Scientist: The target is a lipocalin/cytosolic fatty-acid binding domain-containing protein from Endopterygota.

Target sequence: MFKLLIFLTFAYFAQTQVPSLERCPNVTTVSDFKLNEYLGKWYEAKKYFMIFELSGRCITATYKEENGTITVLNEEIETLTGSTKTIEGTAKNVGNADEAKLAVTFPELPVKFEAPYWVLETDYTGYSVVWSCVEYGPISTRFAWVLTREQNPSTEVLDKAYAVFDKQNLDKELLLDTDQTDCPSDNN

Starting minibinder sequence: LLFFFFFGDDPEEAMESIEETIEALEEFIEEYGDDDEVSEENIAAAYFNLEQSQNVVAEYYRNQ

Folding the sequences together gives this model.
């Protein structure tokens, strides 16, 4: 039976980010952000807690640029059903043109909301550390991703991503592993 | 799926959303807490984030 499907329907209306009794921290983003080098497929290697991903594995995000619009395709495999789930969105730059501050929207959702997507650091070919924080008066909600170009990144690549959290005084201990084992691939 | 719900910048609306997340986590743990189909890491994360969410809500209202 699709127990997790019922759960996901309920969680659709719930806050998914990590709540904090502090406002959003000051962080710095990539300088001279090279969008064309950032496009393509990224694997989710690690993330802050997200209730929708509790039963997800093989999670990926693919970014393309079409007619001056950045398209977002997020994919995952549901562990209970083995089914592929996807959501499509768009992103736009909301900072200066060379800043890595984006806003992502998902038209399929019933809520008109722009999710912050700030690239704190990336080498474009190995890893990317993404931050999202929203303030609600004295509190904030927080999310982070460690994205990698390889499905099973080296420890060296992961250590570079962890170092970003240290430099920015962010909690790397809140990072959870995303299961990237036994995933469907183009070469299978 | 990436679901990112933003209910404005009002902390009272944020508290209501976090309380809904608490309910969703409680239901997830009740339904899947002993289920081998969900990883132990994800169940542990659900418990941890339930406690974190409960602490944030409790502290916010303690200061009202």
């Amino acid at each position: 039976m699709f127990k997790l499907l019922i759960f996901l329907t309920f969680a659709y209306f719930a806050q998914t980010q990590v709540p904090s009794l502090e406002r959003c921290p000051n962080v710095t983003t990539v300088s001279d952000f090279k969008l064309n080098e950032y496009l393509g497929k990224w694997y989710e290697a690690k993330k802050y807690f997200m209730i929708f991903e509790l039963s997800g594995r093989c999670i990926t995000a693919t970014y393309k640029e079409e007619n001056g619009t950045i398209t977002v395709l997020n994919e995952e495999i549901e562990t209970l059903t083995g089914s592929t789930k996807t959501i499509e969105g768009t992103a736009k730059n909301v900072g200066n043109a060379d800043e890595a501050k984006l806003a992502v929207t998902f038209p399929e959702l019933p809520v008109k909301f722009e999710a912050p997507y700030w690239v704190l650091e990336t080498d474009y070919t190995g890893y990317s550390v993404v931050w999202s924080c929203v303030e609600y008066g004295p509190i904030s909600t927080r999310f982070a991703w460690v994205l990698t170009r390889e499905q099973n990144p080296s420890t060296e690549v992961l250590d570079k991503a962890y170092a970003v959290f240290d430099k920015q005084n962010l909690d790397k201990e809140l990072l959870l592993d995303t299961d990237q084992t036994d995933c469907p691939s183009d070469n299978n | 799926l990436l679901f990112f719900f933003f209910f404005g910048d009002d902390p009272e609306e944020a508290m209501e959303s976090i309380e809904e997340t608490i309910e969703a986590l409680e239901e997830f743990i009740e339904e899947y807490g002993d289920d081998d189909e969900v990883s132990e890491e994800n169940i542990a994360a659900a418990y941890f984030n339930l406690e974190q969410s409960q602490n944030v809500v409790a502290e916010y209202y303690r200061n009202q």

Where do the two meet?

Colleague: The binder has an N-terminal loop followed by two helices. In the loop, its F4 and F6 rest against target F113 and Y136. Helix 1 sets L25 against target F49 and I51, and F28 against target F7 and L54, while helix 2 reaches target P19, L21 and L176. Much of this surface is hydrophobic. All structures and outcomes here come from computation, with nothing measured.

Scientist: What does L1M/F7P do in the binder's loop?

Colleague: Predicted affinity is higher, and this variant becomes the parent sequence. L1 only grazes target M50 and E53, whereas M1 lies against target W145 and hydrogen-bonds through its backbone to target N74. Binder F7 has no stable partner, and P7 just brushes target F113. Flexible methionine may fit better while proline restrains the loop, but their contributions can't be separated.

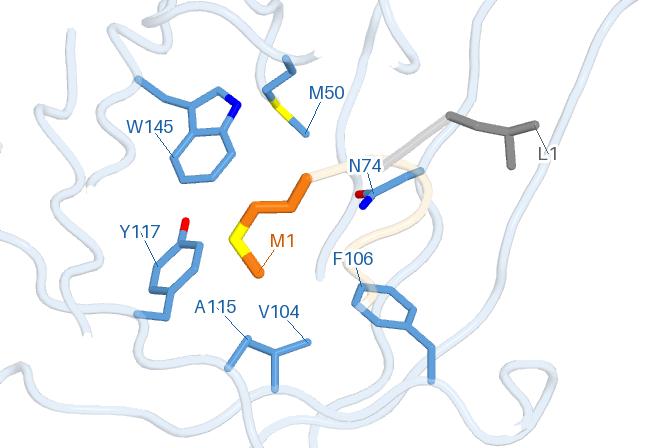
L1M near target M50, N74 and W145, with the old binder overlaid on the new pose, the old side chain gray, the new one orange and target residues blue. These views use one predicted model apiece and draw its polar contacts as dashes; only those that persist from model to model count as bonds in the text.

Scientist: And L2I/F6L, in the same loop?

Colleague: The modelled interaction gets stronger, so both edits are kept. Position 2 moves from target N74 and I87 to W145. Position 6 leaves target Y136 for Q17, F113 and A115. Both side chains stay hydrophobic, which suggests a benefit from shape.

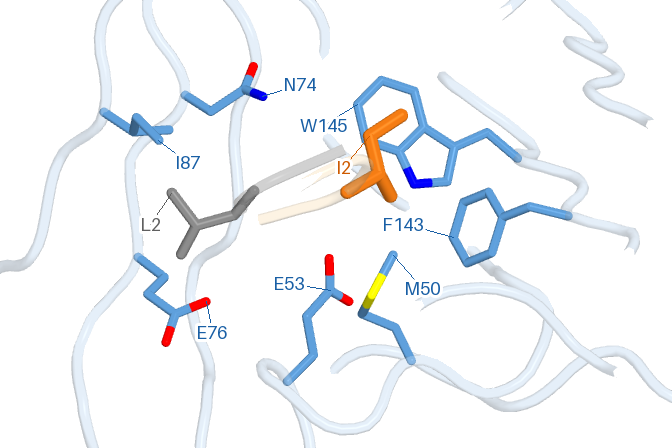
L2I among target N74, I87 and W145.

Scientist: How about F3L/A14I/E27A?

Colleague: Predicted affinity is far lower, and the parent sequence stands. F3 sits against target F106 and A115; L3 keeps F106 but otherwise turns to target F52, I87 and L109, with a backbone hydrogen bond to T16. In helix 1, I14 adds target I139 to Y136, and A27 loses a faint touch on target F10. The new contacts don't explain the drop, though the aromatic ring at position 3 may matter.

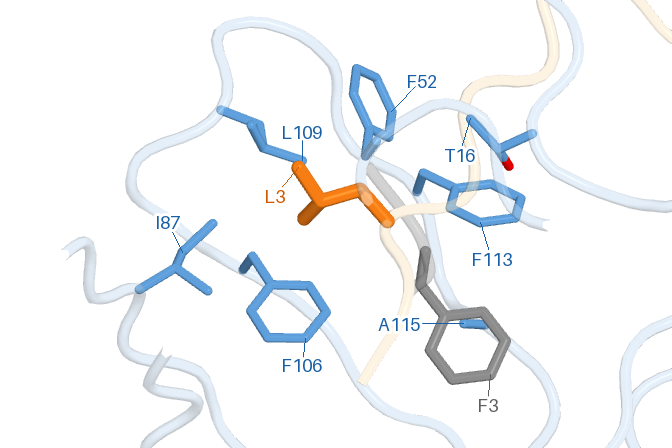
F3L with target F52, F106, L109 and A115.

Scientist: What happens with P11R/I18Q/V38N?

Colleague: The modelled interaction gets much weaker. In the parent sequence, helix 1 residues P11 and I18 meet target Y136 and Q15, and V38, between the helices, skims target L54 and L80. The variant can't be placed reliably, so its contacts are unknown. Replacing nonpolar side chains with polar ones might disturb the interface or the binder's fold.

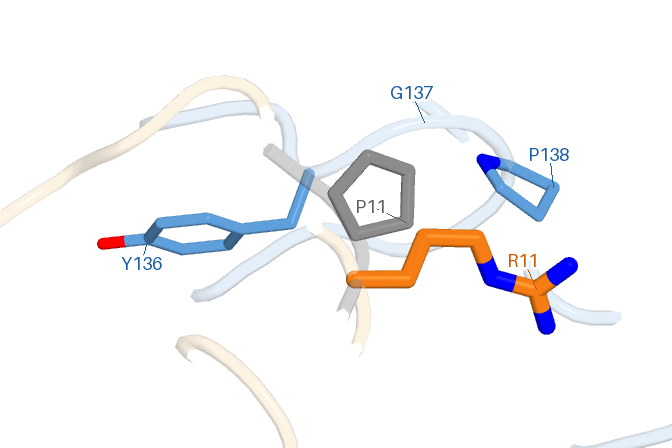
P11R with target Y136, G137 and P138.

Scientist: What about T21D/N42K, one edit in each helix?

Colleague: This variant has lower predicted affinity and is set aside. Position 21 trades a hydrogen bond to the backbone of target Q15 for one to Q17. N42 hydrogen-bonds to the backbone of target L54, which the longer K42 only grazes. The pose shifts too, taking binder F3 off target F106 and A115. Either edit could be responsible.

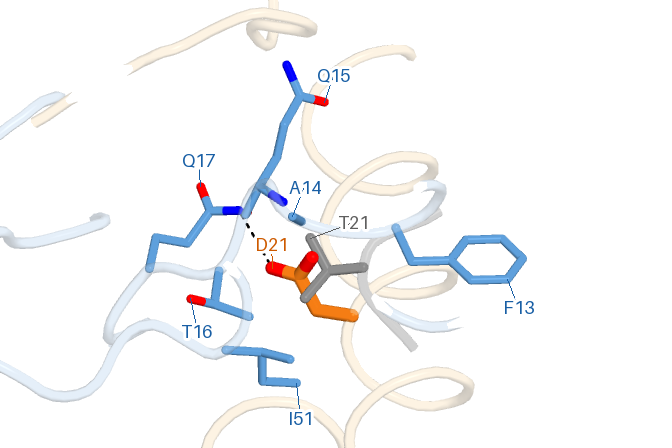
T21D beside target Q15, T16 and Q17.

Scientist: How does M1F/A14G fare?

Colleague: The modelled interaction gets weaker. In the parent sequence, M1 now touches target K85 and I87 and hydrogen-bonds through its backbone to target E53; F1 finds no lasting partner. G14 lacks the methyl group that A14 rests on target Y136, and the pose shifts. A rigid ring may fit poorly at the tip, or glycine may loosen helix 1.

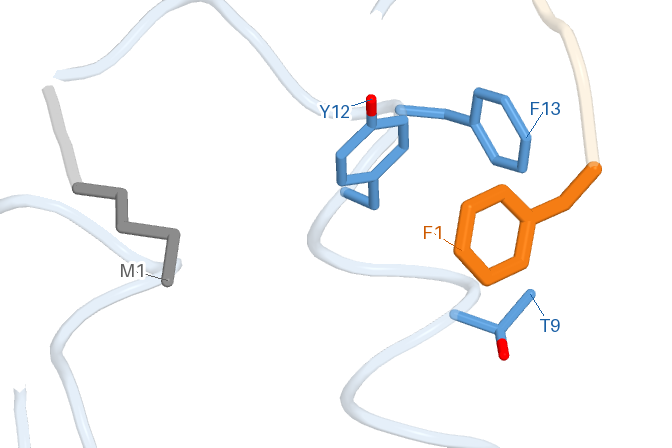
M1F with target T9, Y12 and F13, the old binder overlaid on the new pose.

Scientist: And F4Q/F5P/T21D?

Colleague: Predicted affinity is higher, and all three edits enter the parent sequence. Q4 gives up target F52, keeps L109 and forms a backbone-to-backbone hydrogen bond with target Q15. Position 5 leaves target F13 and T16, and its proline nestles among target F113, A115, V134 and F143, a nonpolar patch that plausibly suits a compact ring. D21 exchanges the bond to target Q15 for hydrogen bonds to T16, and lies against target Q17 and I51. Since T21D also appears in a variant with lower predicted affinity, its effect may depend on the loop, or the loop edits may outweigh it.

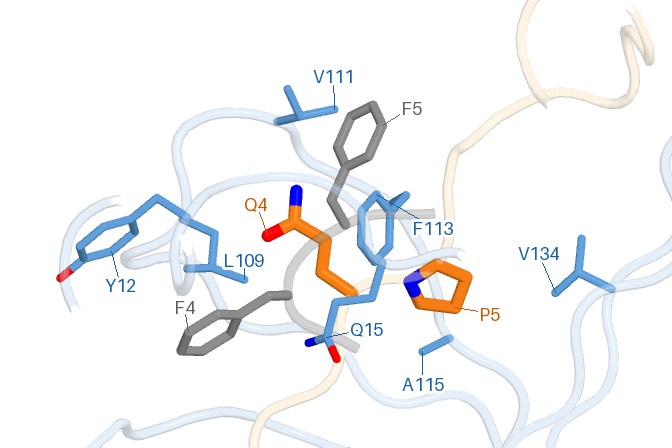
F4Q/F5P near target Q15, L109, F113 and V134, the old binder overlaid on the new pose.

Scientist: What comes of D10N/P11G/S17A?

Colleague: The modelled interaction gets far weaker. P11, at the start of helix 1, fits against target Y136, G137 and P138, while G11 merely brushes Y136. Position 10 loses a light touch on target Y136, as does position 17 on target A14 and T16. Losing proline's surface and rigidity is a plausible cause, though it isn't isolated.

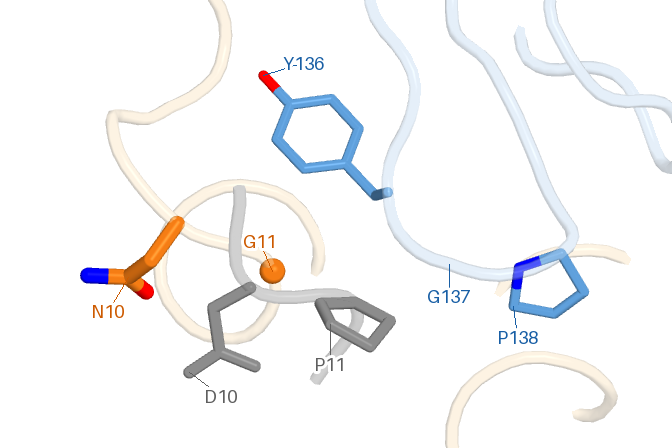
D10N/P11G beside target Y136, G137 and P138.

Scientist: What does G8A/E41Q give?

Colleague: Much lower predicted affinity. A8 makes firmer contact with target Y136, and Q41 in helix 2 stays on target L176 while removing a negative charge near target D177. Both look helpful, so local contacts don't explain the result. Farther away, binder M1 loses its hydrogen bonds to target E53 and N74, perhaps because the loop needs a bend that glycine allows.

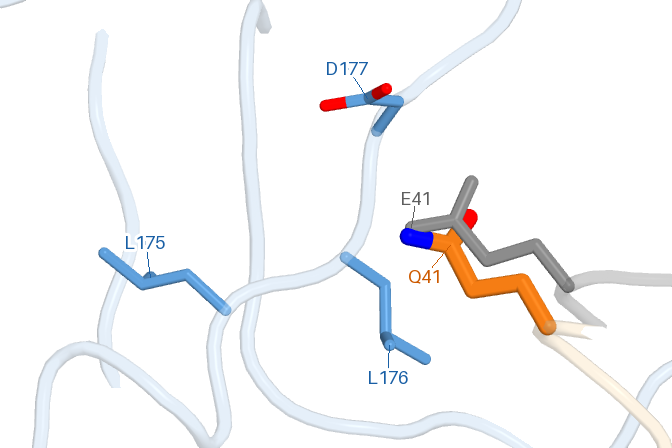
E41Q near target L175, L176 and D177.

Scientist: And Q4E/D35K?

Colleague: The modelled interaction weakens sharply. E4 lacks Q4's backbone bond to target Q15 and its contact with target L109. Between the helices, D35 forms a salt bridge with target K3, whereas K35 has no stable partner. Reversing that charge and adding a charge beside a nonpolar patch could each be costly.

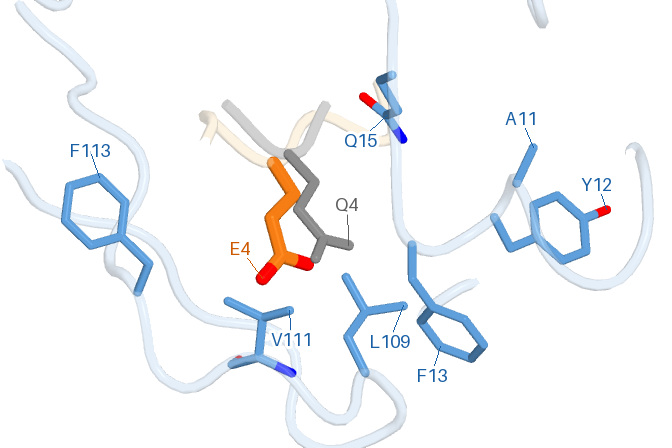
Q4E with target Q15, L109 and F113.

Scientist: How about Q4H/E41D?

Colleague: Predicted affinity is far lower here too. H4 only skims target A14, Q15 and F52, without Q4's backbone bond. D41 keeps the negative charge but is shorter, and scarcely reaches target L176. That backbone bond disappears in both the Q4E and Q4H variants, hinting that a side chain can matter by positioning its main chain.

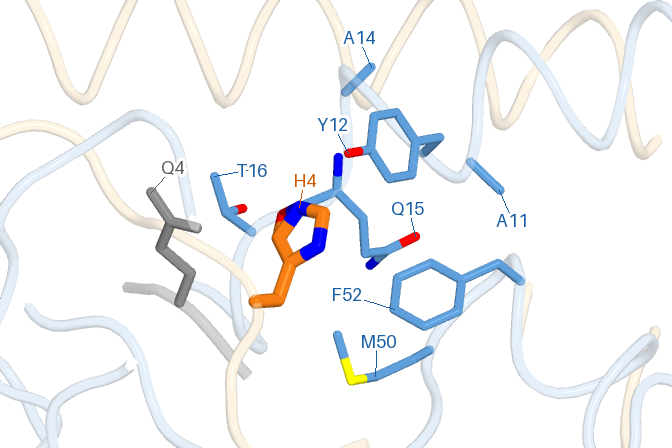
Q4H near target A14, Q15 and F52.

Scientist: What happens with F3N/P5G/L25V?

Colleague: The modelled interaction gets much weaker. F3 lies among target A115, S132, F143 and W145; N3 hydrogen-bonds to S132 but loses W145. G5 keeps only glancing contacts in place of proline's hydrophobic patch, while V25 still meets target F49 and I51. A new hydrogen bond apparently doesn't repay the lost nonpolar surface and loop rigidity.

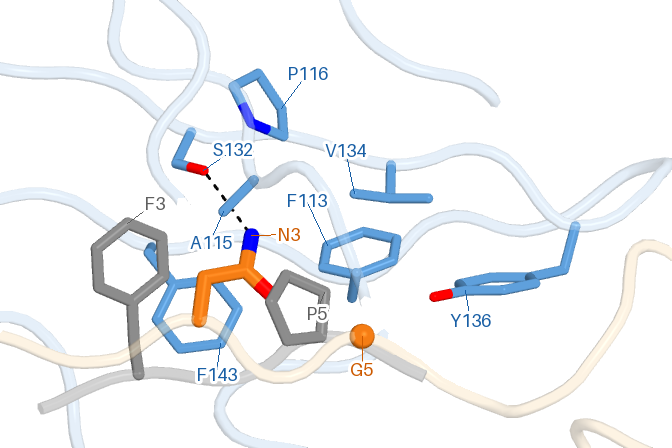
F3N/P5G among target F113, A115, S132 and F143.

Scientist: And D10N/V38F?

Colleague: Predicted affinity ends up far lower. Position 10 brushes target Y136 either way. F38 reaches target L54, S55 and L80, where V38 has no consistent contact, but binder M1, Q4 and P5 lose their links to target Y117, Q15 and F143, respectively. Added bulk in one place may unseat the binder elsewhere, though D10N could also contribute.

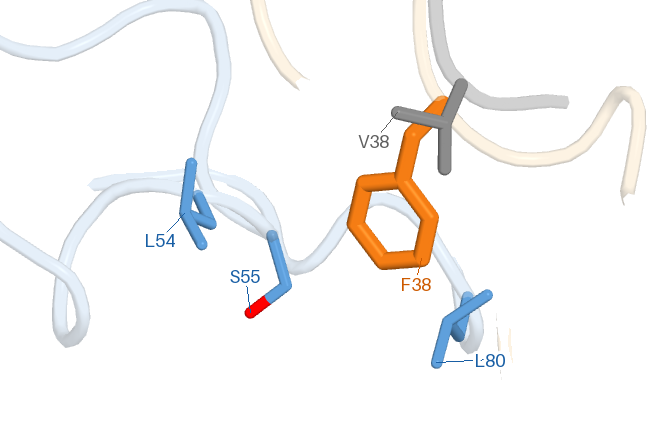
V38F beside target L54, S55 and L80.

Scientist: How does L6G/D9K fare?

Colleague: The modelled interaction gets a great deal weaker. L6 touches target A14 and Y136, and its backbone hydrogen-bonds to Y136; G6 only grazes target F113 and Y136. Position 9 stays at the fringe of target E135 through G137. Binder M1 and F3 lose contacts too, so leucine may help brace the whole loop.

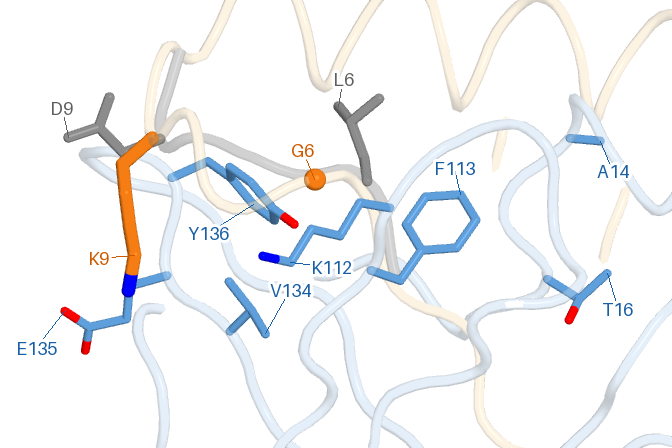
L6G/D9K with target A14, F113, E135 and Y136.

Scientist: What about I18L/E59V, in the helices?

Colleague: Predicted affinity is much lower. Position 18 keeps target P19 and swaps T16 for Q17, while position 59 stays on target L21. These modest changes don't readily explain the drop. It may reflect the distant loop, where binder M1 and Q4 lose backbone bonds to target E53 and Q15.

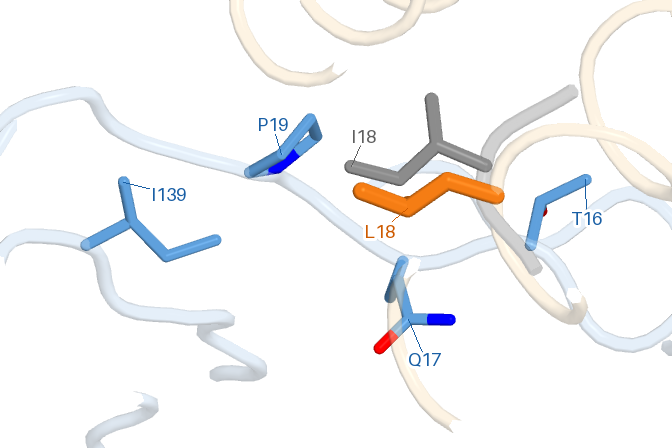
I18L near target T16, Q17 and P19.

Scientist: And P5L/E59M?

Colleague: The modelled interaction becomes far weaker. L5 leaves proline's patch for target Q15 and L109, while M59 still meets target L21. The pose shifts, and binder F3 comes off target A115 and F143. Together with the P5G variant, this suggests that proline's geometry matters, although each variant carries other edits.

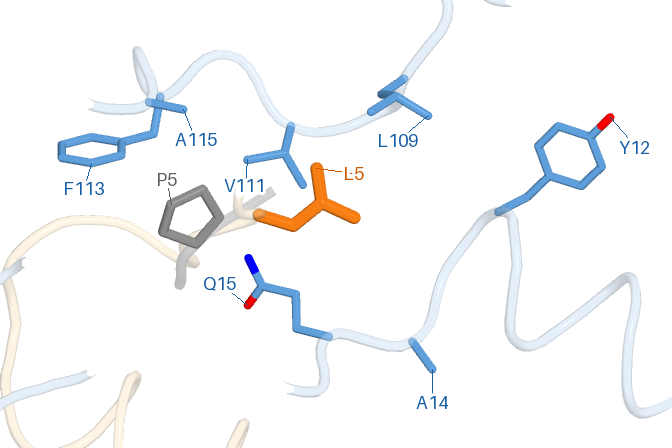
P5L with target Q15, L109, F113 and A115.

Scientist: What does F28S/N42M do?

Colleague: It gives much lower predicted affinity. F28 in helix 1 leans on target F7 and L54, which the small, polar S28 hardly reaches. In helix 2, M42 engages target F49, L54 and L176 more fully than N42 does. That may not offset the missing ring, and binder M1, F3 and P5 also lose contacts.

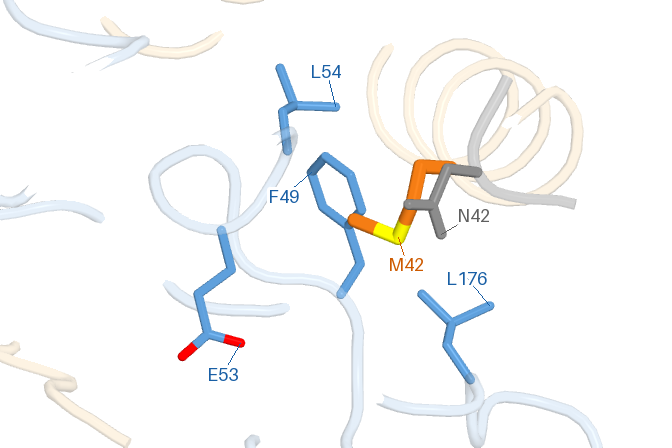
N42M among target F49, L54 and L176.

Scientist: How about E20R/N63R?

Colleague: The modelled interaction gets stronger, and both edits are kept. Neither E20 nor N63 has a stable partner, whereas R20 in helix 1 lies against target Y12 and R63, near the end of helix 2, reaches target L21. Arginine's long side chain can cover aromatic or aliphatic surface while leaving its charge exposed to water, which may help at either position.

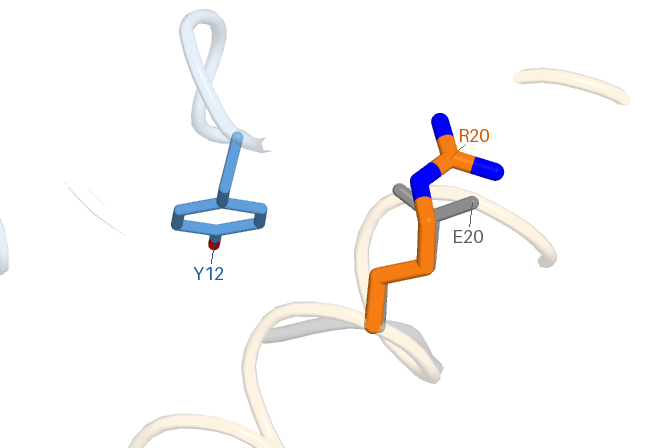
E20R beside target Y12.

Scientist: Which design comes out best overall?

Colleague: The one carrying L1M/L2I/F4Q/F5P/F6L/F7P/E20R/T21D/N63R. Its predicted affinity is far higher than the starting design's, and its interface is modelled with confidence.

Final sequence: MIFQPLPGDDPEEAMESIERDIEALEEFIEEYGDDDEVSEENIAAAYFNLEQSQNVVAEYYRRQ

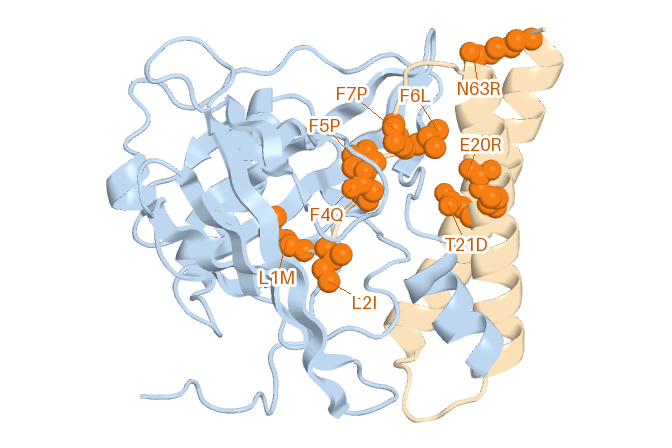
The whole final complex, with the target pale blue, the binder pale orange and side chains that differ from the start as orange spheres.

Scientist: So what does this target want from a binder?

Colleague: The predictions favor a precisely shaped, mostly hydrophobic N-terminal loop, though the grouped edits make each position's role an inference. They favor flexible M1 and aromatic F3 by target W145, branched I2 on target I87, and Q4 pairing its backbone with target Q15. Rigid P5 and P7 sit by target F113, and nonpolar L6, P11 and A14 gather around target Y136.

Along the helices, they favor hydrogen-bonding D21 near target T16 and Q17, hydrophobic I18, L25 and F28 against target P19, I51 and L54, and long R20 and R63 side chains reaching target Y12 and L21.

They disfavor variants that put glycine at binder positions 5, 6, 11 or 14, remove the rings at 3 or 28, replace Q4 or G8, or place a positive charge by target K3. Above all, they argue against adding a local contact at the cost of the loop's hold on the target.